# Nanobody substitutions against 7,8-dihydroneopterin aldolase

The target is 7,8-dihydroneopterin aldolase, a folate biosynthesis enzyme, from a Chloroflexota bacterium.

Target sequence: MTHAALSVQSIAMTDKIILRGAQFHGKHGVSPEERVVGGRIIVDVTIEYDLARAGASDDLADTISYSDVFKTVRHLVEDTESLLLETLAYKISDALFEKFPIAAATVYVRKQPPPIRGVVESAGVEIHRVRETP

Starting nanobody: QVQLVESGGGLVQAGGSLRLSCAASGFTVITYSMYWYRQAPGKEREWVAAIKRGTDKTRYADSVKGRFTISRDNAKNTVYLQMNSLKPEDTAVYYCNVLIRDEDGTQYDYWGQGTQVTVSA

Co-folded model of the target and the binder:
């Protein structure tokens, strides 16, 4: 509990929308080879959002479409470049907060395989951000 | 610009009735599903009732089924919550809500400022 204070909008169980294992080809990295050739980037997104409305209405208009989340992620991975995966992860989360009325987002971005000498399945970063209240 | 204004709250004895109103502007209430939520002090905001866009199909939280009725008056662009057989546990601020998605897929979550309902034992 970050603030330890209870507020009108801020605690307890939070419903989630999950996009897992979204795979793209993207040009992100400090290595010149990565920026020329690109590599496989995999993104997981977990969005904290109240699902009661869509549960009541059975209407896609009353939830956040995971297809729209995917398209947002795809754009940032495929159509932008960064040196650091941290930068990419923050760009993705910024776009999600701008486009959707979500309470929080967890964004996990990884390279698979990573540009590491050795046998490593993946390497990446995960960030967790919450919407600041007005 | 989208605005929701709730009214009709007040103090009522257990077993009594109230009707809440949500006057909407900047959109047409039949175009979007409309919702009532409530929040008691120290608790999470919880969903109470829904009326589905384009229809009169309604849904309710289990705690209010049979006692509350959501309805819509398209001519007045207003949504109502008729609350009967009120209990002290219905004491809360009641909020009207709509989720609106624009042409580019950006979604906006609009809330009224709320109206207080207090049910005395």
């Amino acid at each position: 509990m970050t603030h330890a204070a209870l507020s009108v909008q801020s605690i307890a169980m939070t419903d989630k929308i999950i996009l897992r294992g979204a795979q793209f080809h993207g040009k992100h990295g400090v290595s010149p080879e990565e920026r020329v050739v690109g590599g496989r980037i995999i993104v997981d997104v977990t969005i904290e959002y109240d699902l009661a409305r869509a549960g009541a209405s059975d209407d896609l208009a009353d939830t956040i479409s995971y297809s729209d989340v995917f398209k947002t992620v795809r754009h940032l991975v495929e159509d932008t470049e960064s040196l650091l995966l941290e930068t990419l992860a923050y760009k993705i989360s910024d776009a999600l907060f701008e486009k959707f009325p979500i309470a929080a987002a967890t964004v996990y971005v990884r390279k698979q395989p990573p540009p590491i000498r050795g046998v490593v399945e993946s390497a990446g970063v995960e960030i967790h951000r919450v919407r600041e209240t007005p | 610009q989208v605005q929701l204004v709730e009214s009709g709250g007040g103090l009522v004895q257990a077993g009594g009735s109230l009707r809440l109103s949500c006057a909407a502007s900047g959109f047409t209430v039949i175009t979007y599903s409309m919702y009532w939520y409530r929040q008691a002090p120290g608790k999470e905001r919880e969903w109470v009732a829904a009326i589905k866009r384009g229809t009169d199909k309604t849904r309710y939280a289990d705690s209010v089924k049979g006692r509350f009725t959501i309805s819509r008056d398209n001519a007045k662009n207003t949504v109502y919550l008729q609350m009967n057989s009120l209990k002290p546990e219905d004491t809360a601020v009641y909020y009207c809500n709509v989720l609106i998605r624009d042409e580019d897929g950006t979604q906006y979550d609009y809330w009224g400022q709320g109206t207080q309902v207090t049910v005395s034992a």

The site centres on the target's helical Arg53 and Asp62, flanked by Asp50, Asp59, Asp68 and a patch around Lys99 and Pro101. Numbering is sequential along each chain, with no antibody scheme. All structures and binding effects are model predictions, and experiments might disagree. Each substitution is made in the nanobody and judged against the template, the best design so far.

## 1. Serine 33 to threonine

Put simply, serine 33 to threonine is predicted to loosen binding. This CDR1 residue keeps its hydrogen bond to target Asp62 and adds packing there, but framework Tyr37 stops packing against target Asp50. The branched side chain may fit less comfortably.

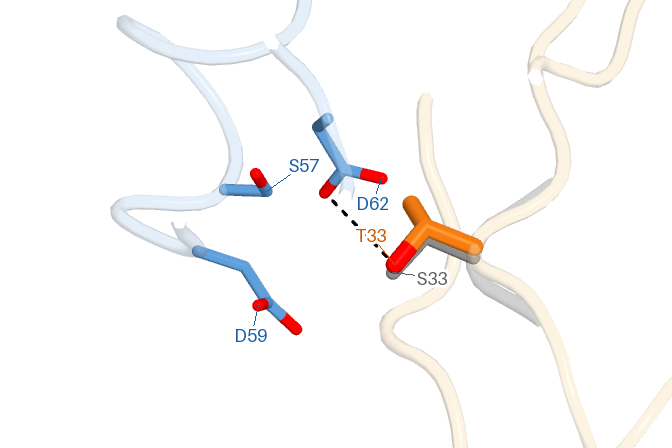
Serine 33 to threonine near target Asp59 and Asp62, with the old side chain gray, the new one orange and target residues blue. Throughout, dashed lines are the polar contacts of just the one model drawn; the text counts only contacts that most of the models share.

## 2. Threonine 106 to asparagine

The threonine 106 to asparagine mutant is expected to bind on par with the template. Both CDR3 side chains lie against target Lys99, and the amide adds a hydrogen bond to it. Lost packing on target Ala12 and Pro101 may offset that gain.

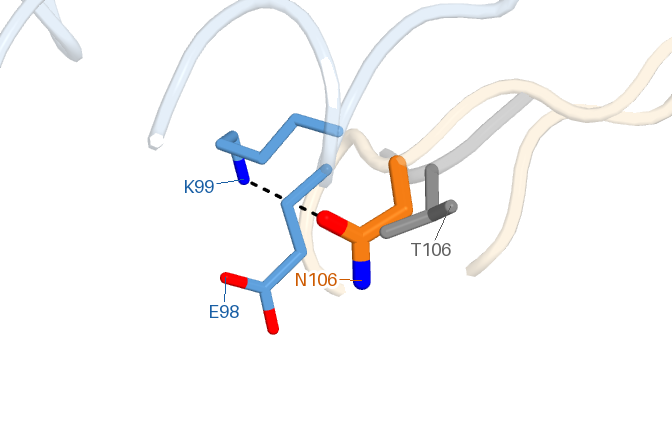
Threonine 106 to asparagine beside target Glu98 and Lys99.

## 3. Arginine 59 to lysine

For arginine 59 to lysine, computed binding matches the template's. In CDR2, lysine preserves the charge and the packing on target Ala56, and bonds to that residue's backbone. Either long, basic side chain seems adequate.

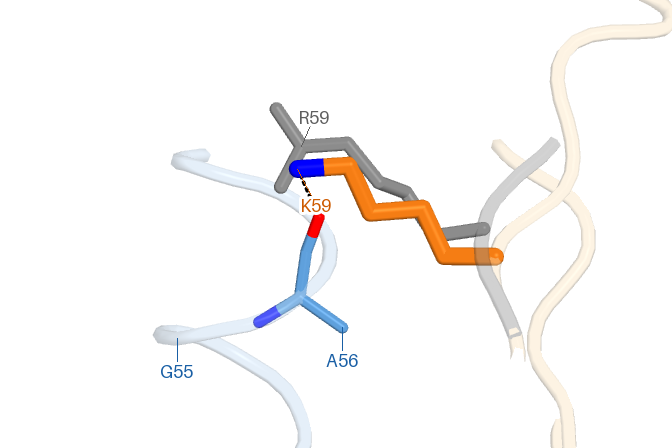
Arginine 59 to lysine beside target Gly55 and Ala56.

## 4. Tyrosine 35 to glutamate

Tyrosine 35 to glutamate makes the modelled grip weaker. The CDR1 tyrosine packs on target Arg53 and Asp62 and hydrogen-bonds to both. Glutamate forms a salt bridge with that arginine but brings negative charge close to the aspartate, a likely cost. Binder Tyr37 also loses its hydrogen bonds to target Asp50 and Arg53.

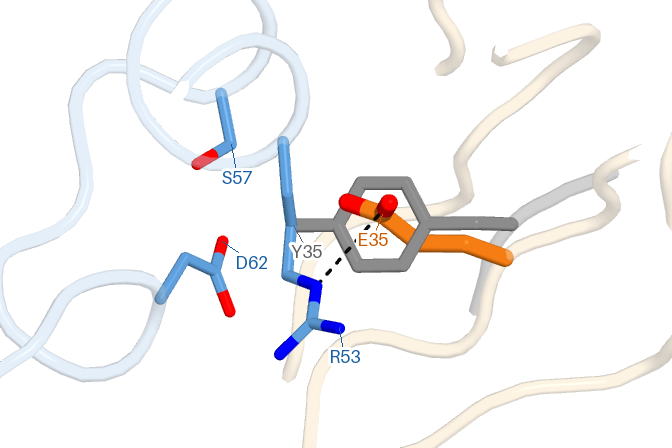
Tyrosine 35 to glutamate among target Arg53, Ser57 and Asp62.

## 5. Serine 33 to asparagine and tyrosine 35 to serine

Combining serine 33 to asparagine with tyrosine 35 to serine gives stronger predicted binding, and this mutant becomes the template. Asn33 hydrogen-bonds to target Asp59 as well as Asp62, while Ser35 gives up the ring's contacts and only grazes target Arg53. Binder Leu99 now packs against that arginine, although Tyr37 loses its hydrogen bonds. This comparison cannot divide the credit between the substitutions.

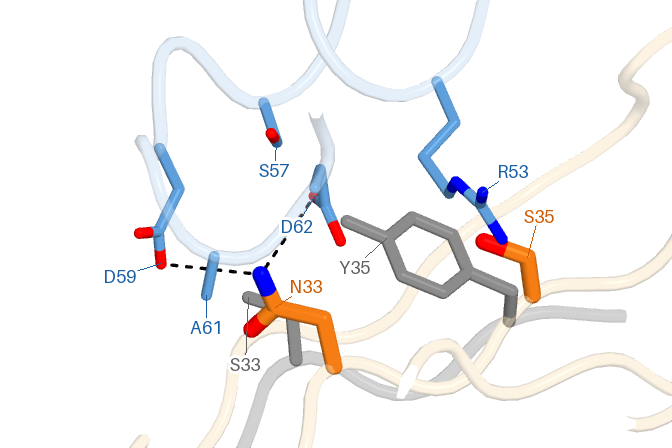
Serine 33 to asparagine and tyrosine 35 to serine, with target Arg53, Asp59 and Asp62.

## 6. Leucine 99 to isoleucine

With leucine 99 to isoleucine, modelled binding falls below the template's. The CDR3 leucine rests on target Arg53, Asp62 and Thr63, and isoleucine loses the threonine contact. The nanobody shifts, and its Gln107 lets go of target Ile64, Ser65 and Phe100. Branching nearer the backbone may unsettle the loop in this template.

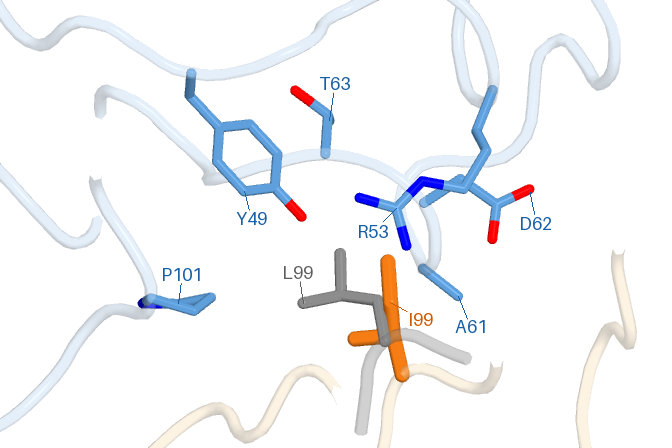
Leucine 99 to isoleucine among target Arg53, Asp62 and Thr63.

## 7. Tyrosine 110 to histidine

Put simply, tyrosine 110 to histidine should leave predicted binding as it is. Neither ring makes lasting contact with the target from this CDR3 position, which probably explains the tolerance.

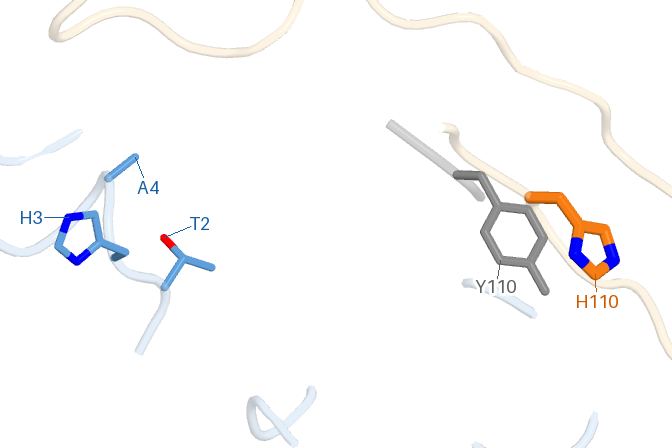
Tyrosine 110 to histidine near target Thr2, His3 and Ala4.

## 8. Leucine 99 to tyrosine and glycine 105 to isoleucine

The mutant pairing leucine 99 to tyrosine with glycine 105 to isoleucine is expected to bind far more weakly. In the template, Leu99 is tucked against the target and Gly105 skims target Asp68, Lys99 and Phe100. The mutant has no reliable modelled placement, so its contacts are unknown. Added bulk at either CDR3 position could be responsible.

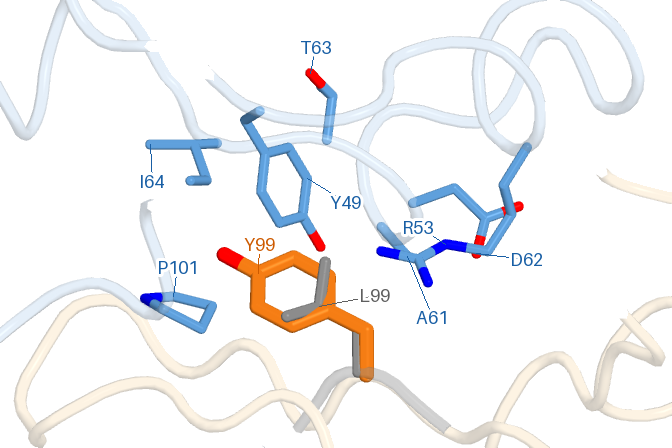
Leucine 99 to tyrosine, with target Tyr49, Arg53, Asp62 and Thr63.

## 9. Asparagine 97 to threonine

For asparagine 97 to threonine, computed binding is stronger, making this the new template. The CDR3 residue trades its hydrogen bond to target Arg53 for a glancing contact. Binder Ser35 and Tyr37 now pack on that arginine while Leu99 leaves it, and Tyr37 regains its bond to target Asp50. The shorter side chain may let its neighbours settle better.

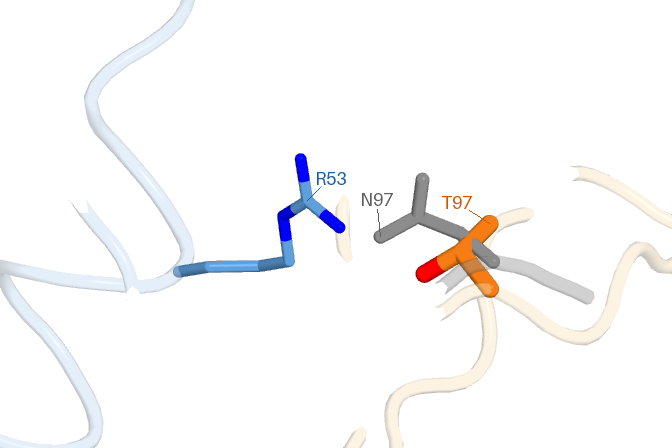
Asparagine 97 to threonine beside target Arg53.

## 10. Serine 35 to tyrosine

Serine 35 to tyrosine, a return to the original residue, loosens predicted binding. Where serine only packs on target Arg53, the ring recovers its bonds to that residue's backbone and to Asp62. However, CDR3 loses contact with target Ile64 and Ser65, and Leu99 leaves target Thr63. A small residue here seems to help CDR3 seat, outweighing tyrosine's direct contacts.

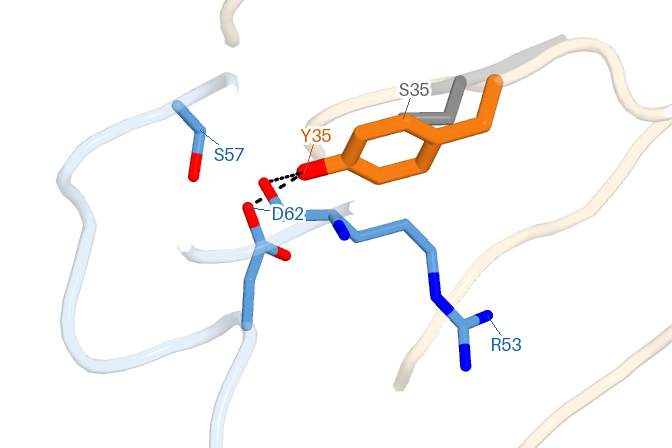
Serine 35 to tyrosine among target Arg53, Ser57 and Asp62.

## 11. Valine 98 to isoleucine

The valine 98 to isoleucine mutant is predicted to bind much more weakly than the template. Both side chains scarcely reach target Arg53, so direct contacts do not explain the drop. Binder Ser35, Leu99 and Gln107 all lose contacts, suggesting an indirect effect on how CDR3 sits.

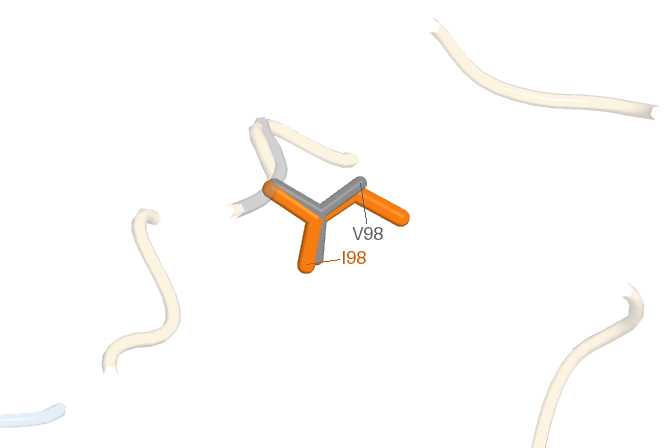
Valine 98 to isoleucine, with the old binder laid onto the new pose and no target residue near enough to draw.

## 12. Leucine 99 to isoleucine

In the current template, leucine 99 to isoleucine strengthens computed binding and is carried forward. Leucine here touches target Tyr49, Asp62 and Thr63, whereas isoleucine packs on Arg53 and Asp62. Binder Tyr37 gains a hydrogen bond to target Arg53, and Trp111 meets target Val8, though Gln107 again leaves Ile64 and Ser65. This template differs from that of mutant 6 only by Thr97, so isoleucine's benefit appears to depend on that neighbour.

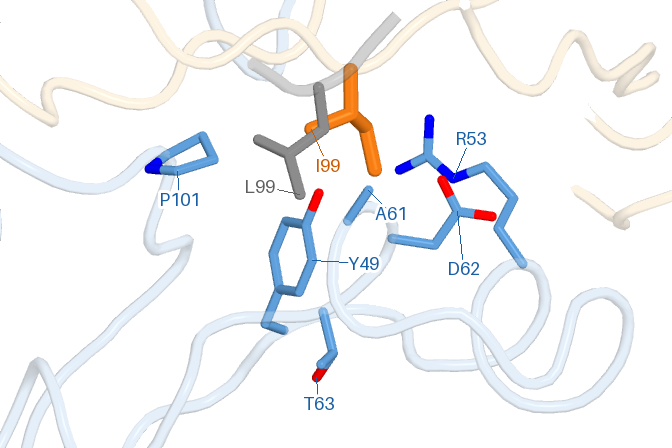
Leucine 99 to isoleucine among target Tyr49, Arg53, Asp62 and Thr63.

## 13. Asparagine 33 to phenylalanine and glycine 105 to tyrosine

Together, asparagine 33 to phenylalanine and glycine 105 to tyrosine weaken modelled binding greatly. Phe33 spreads over target Arg53, Ala56, Ser57 and Asp62 but cannot keep asparagine's hydrogen bonds. Tyr105 turns a faint contact into packing on target Asp68, Lys99 and Phe100, and bonds to Thr72. Binder Arg45 loses its salt bridge to target Asp50. The extra packing apparently cannot replace the polar contacts, though neither substitution can be blamed alone.

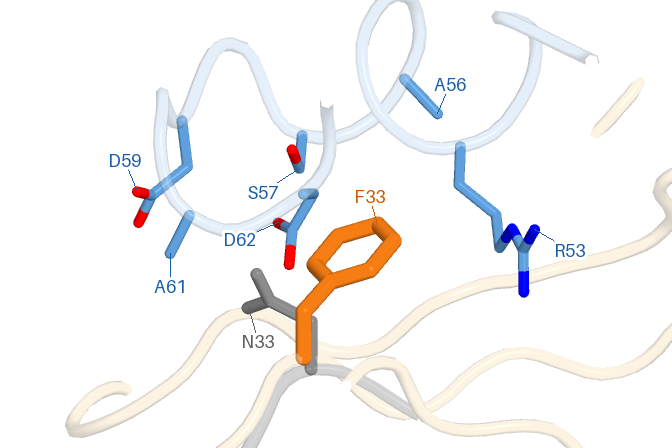
Asparagine 33 to phenylalanine among target Arg53, Ala56, Ser57, Asp59 and Asp62.

## 14. Arginine 101 to serine

The arginine 101 to serine mutant is expected to bind less tightly than the template. The CDR3 arginine forms a salt bridge with target Asp68, whereas short, neutral serine has no stable partner. Losing that charge pairing is the likely cause.

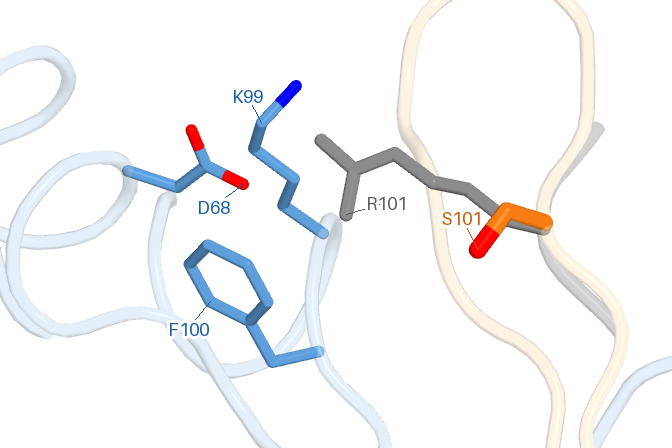
Arginine 101 to serine near target Asp68, Lys99 and Phe100.

## 15. Aspartate 109 to glutamate

For aspartate 109 to glutamate, predicted binding is weaker. The CDR3 acid retains its salt bridge to target Arg53 and its contacts with Tyr49 and Pro101, but loses its backbone bond to target Ala5. The nanobody moves, and its Ser35 and Tyr37 release the arginine. The longer side chain probably upsets the spacing.

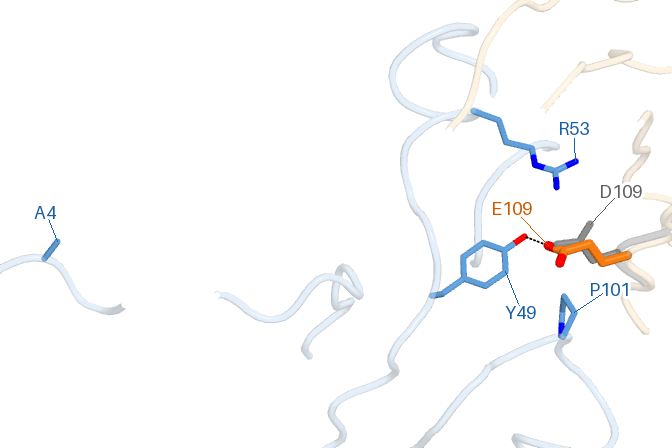
Aspartate 109 to glutamate among target Tyr49, Arg53 and Pro101.

## 16. Serine 35 to leucine and arginine 59 to lysine

Serine 35 to leucine plus arginine 59 to lysine makes the modelled grip much weaker. Leu35 still packs on target Arg53, and Lys59 adds a bond to the backbone of target Ala56. The binder shifts, breaking links from its Tyr37, Arg45 and Trp47 to target Arg53, Asp50 and Ala52, respectively. Lysine was neutral in an earlier template, so leucine's bulk is the likelier cause.

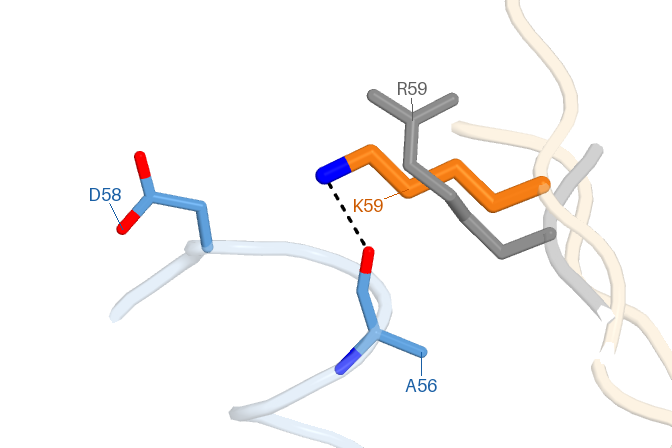
Arginine 59 to lysine beside target Ala56 and Asp58.

## The final design

The best design is mutant 12, carrying Asn33, Ser35, Thr97 and Ile99. Its predicted binding is far stronger than the starting nanobody's, and its interface is modelled with confidence.

Final sequence: QVQLVESGGGLVQAGGSLRLSCAASGFTVITYNMSWYRQAPGKEREWVAAIKRGTDKTRYADSVKGRFTISRDNAKNTVYLQMNSLKPEDTAVYYCTVIIRDEDGTQYDYWGQGTQVTVSA

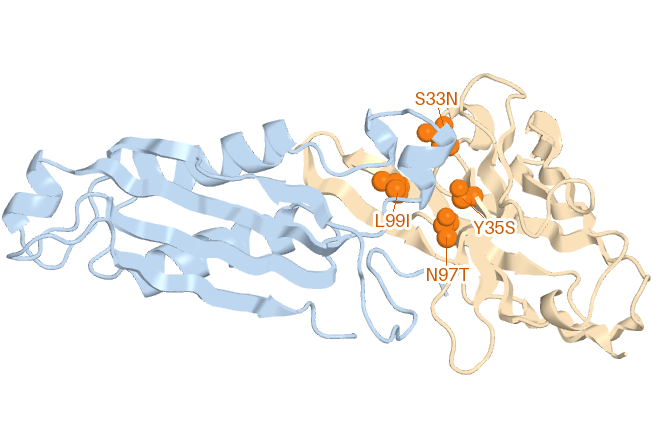
The final complex, with the target pale blue, the binder pale orange and the substituted side chains as orange spheres.

## What the predictions favor

The predictions favor a close fit around target Arg53: small Ser35, Thr97 paired with Ile99, and Tyr37 and the short acid Asp109 as polar partners. Thr97 hydrogen-bonds to that arginine in the final model. The target's acids suit hydrogen-bond donors and positive charges, with binder Asn33 at Asp59 and Asp62, Arg45 at Asp50, and Arg101 at Asp68. Binder Trp47 covers target Ala52 and Ala56, while Gln107 anchors CDR3 at target Thr63 and Lys99 to Pro101.

Binder positions 59, 106 and 110 tolerate the similar residues tried. The predictions argue against bulk or negative charge at 35, enlarging Val98, lengthening Asp109 and removing the charge at 101. Large side chains at 33, 99 and 105 are also suspect, though they were tried only in pairs.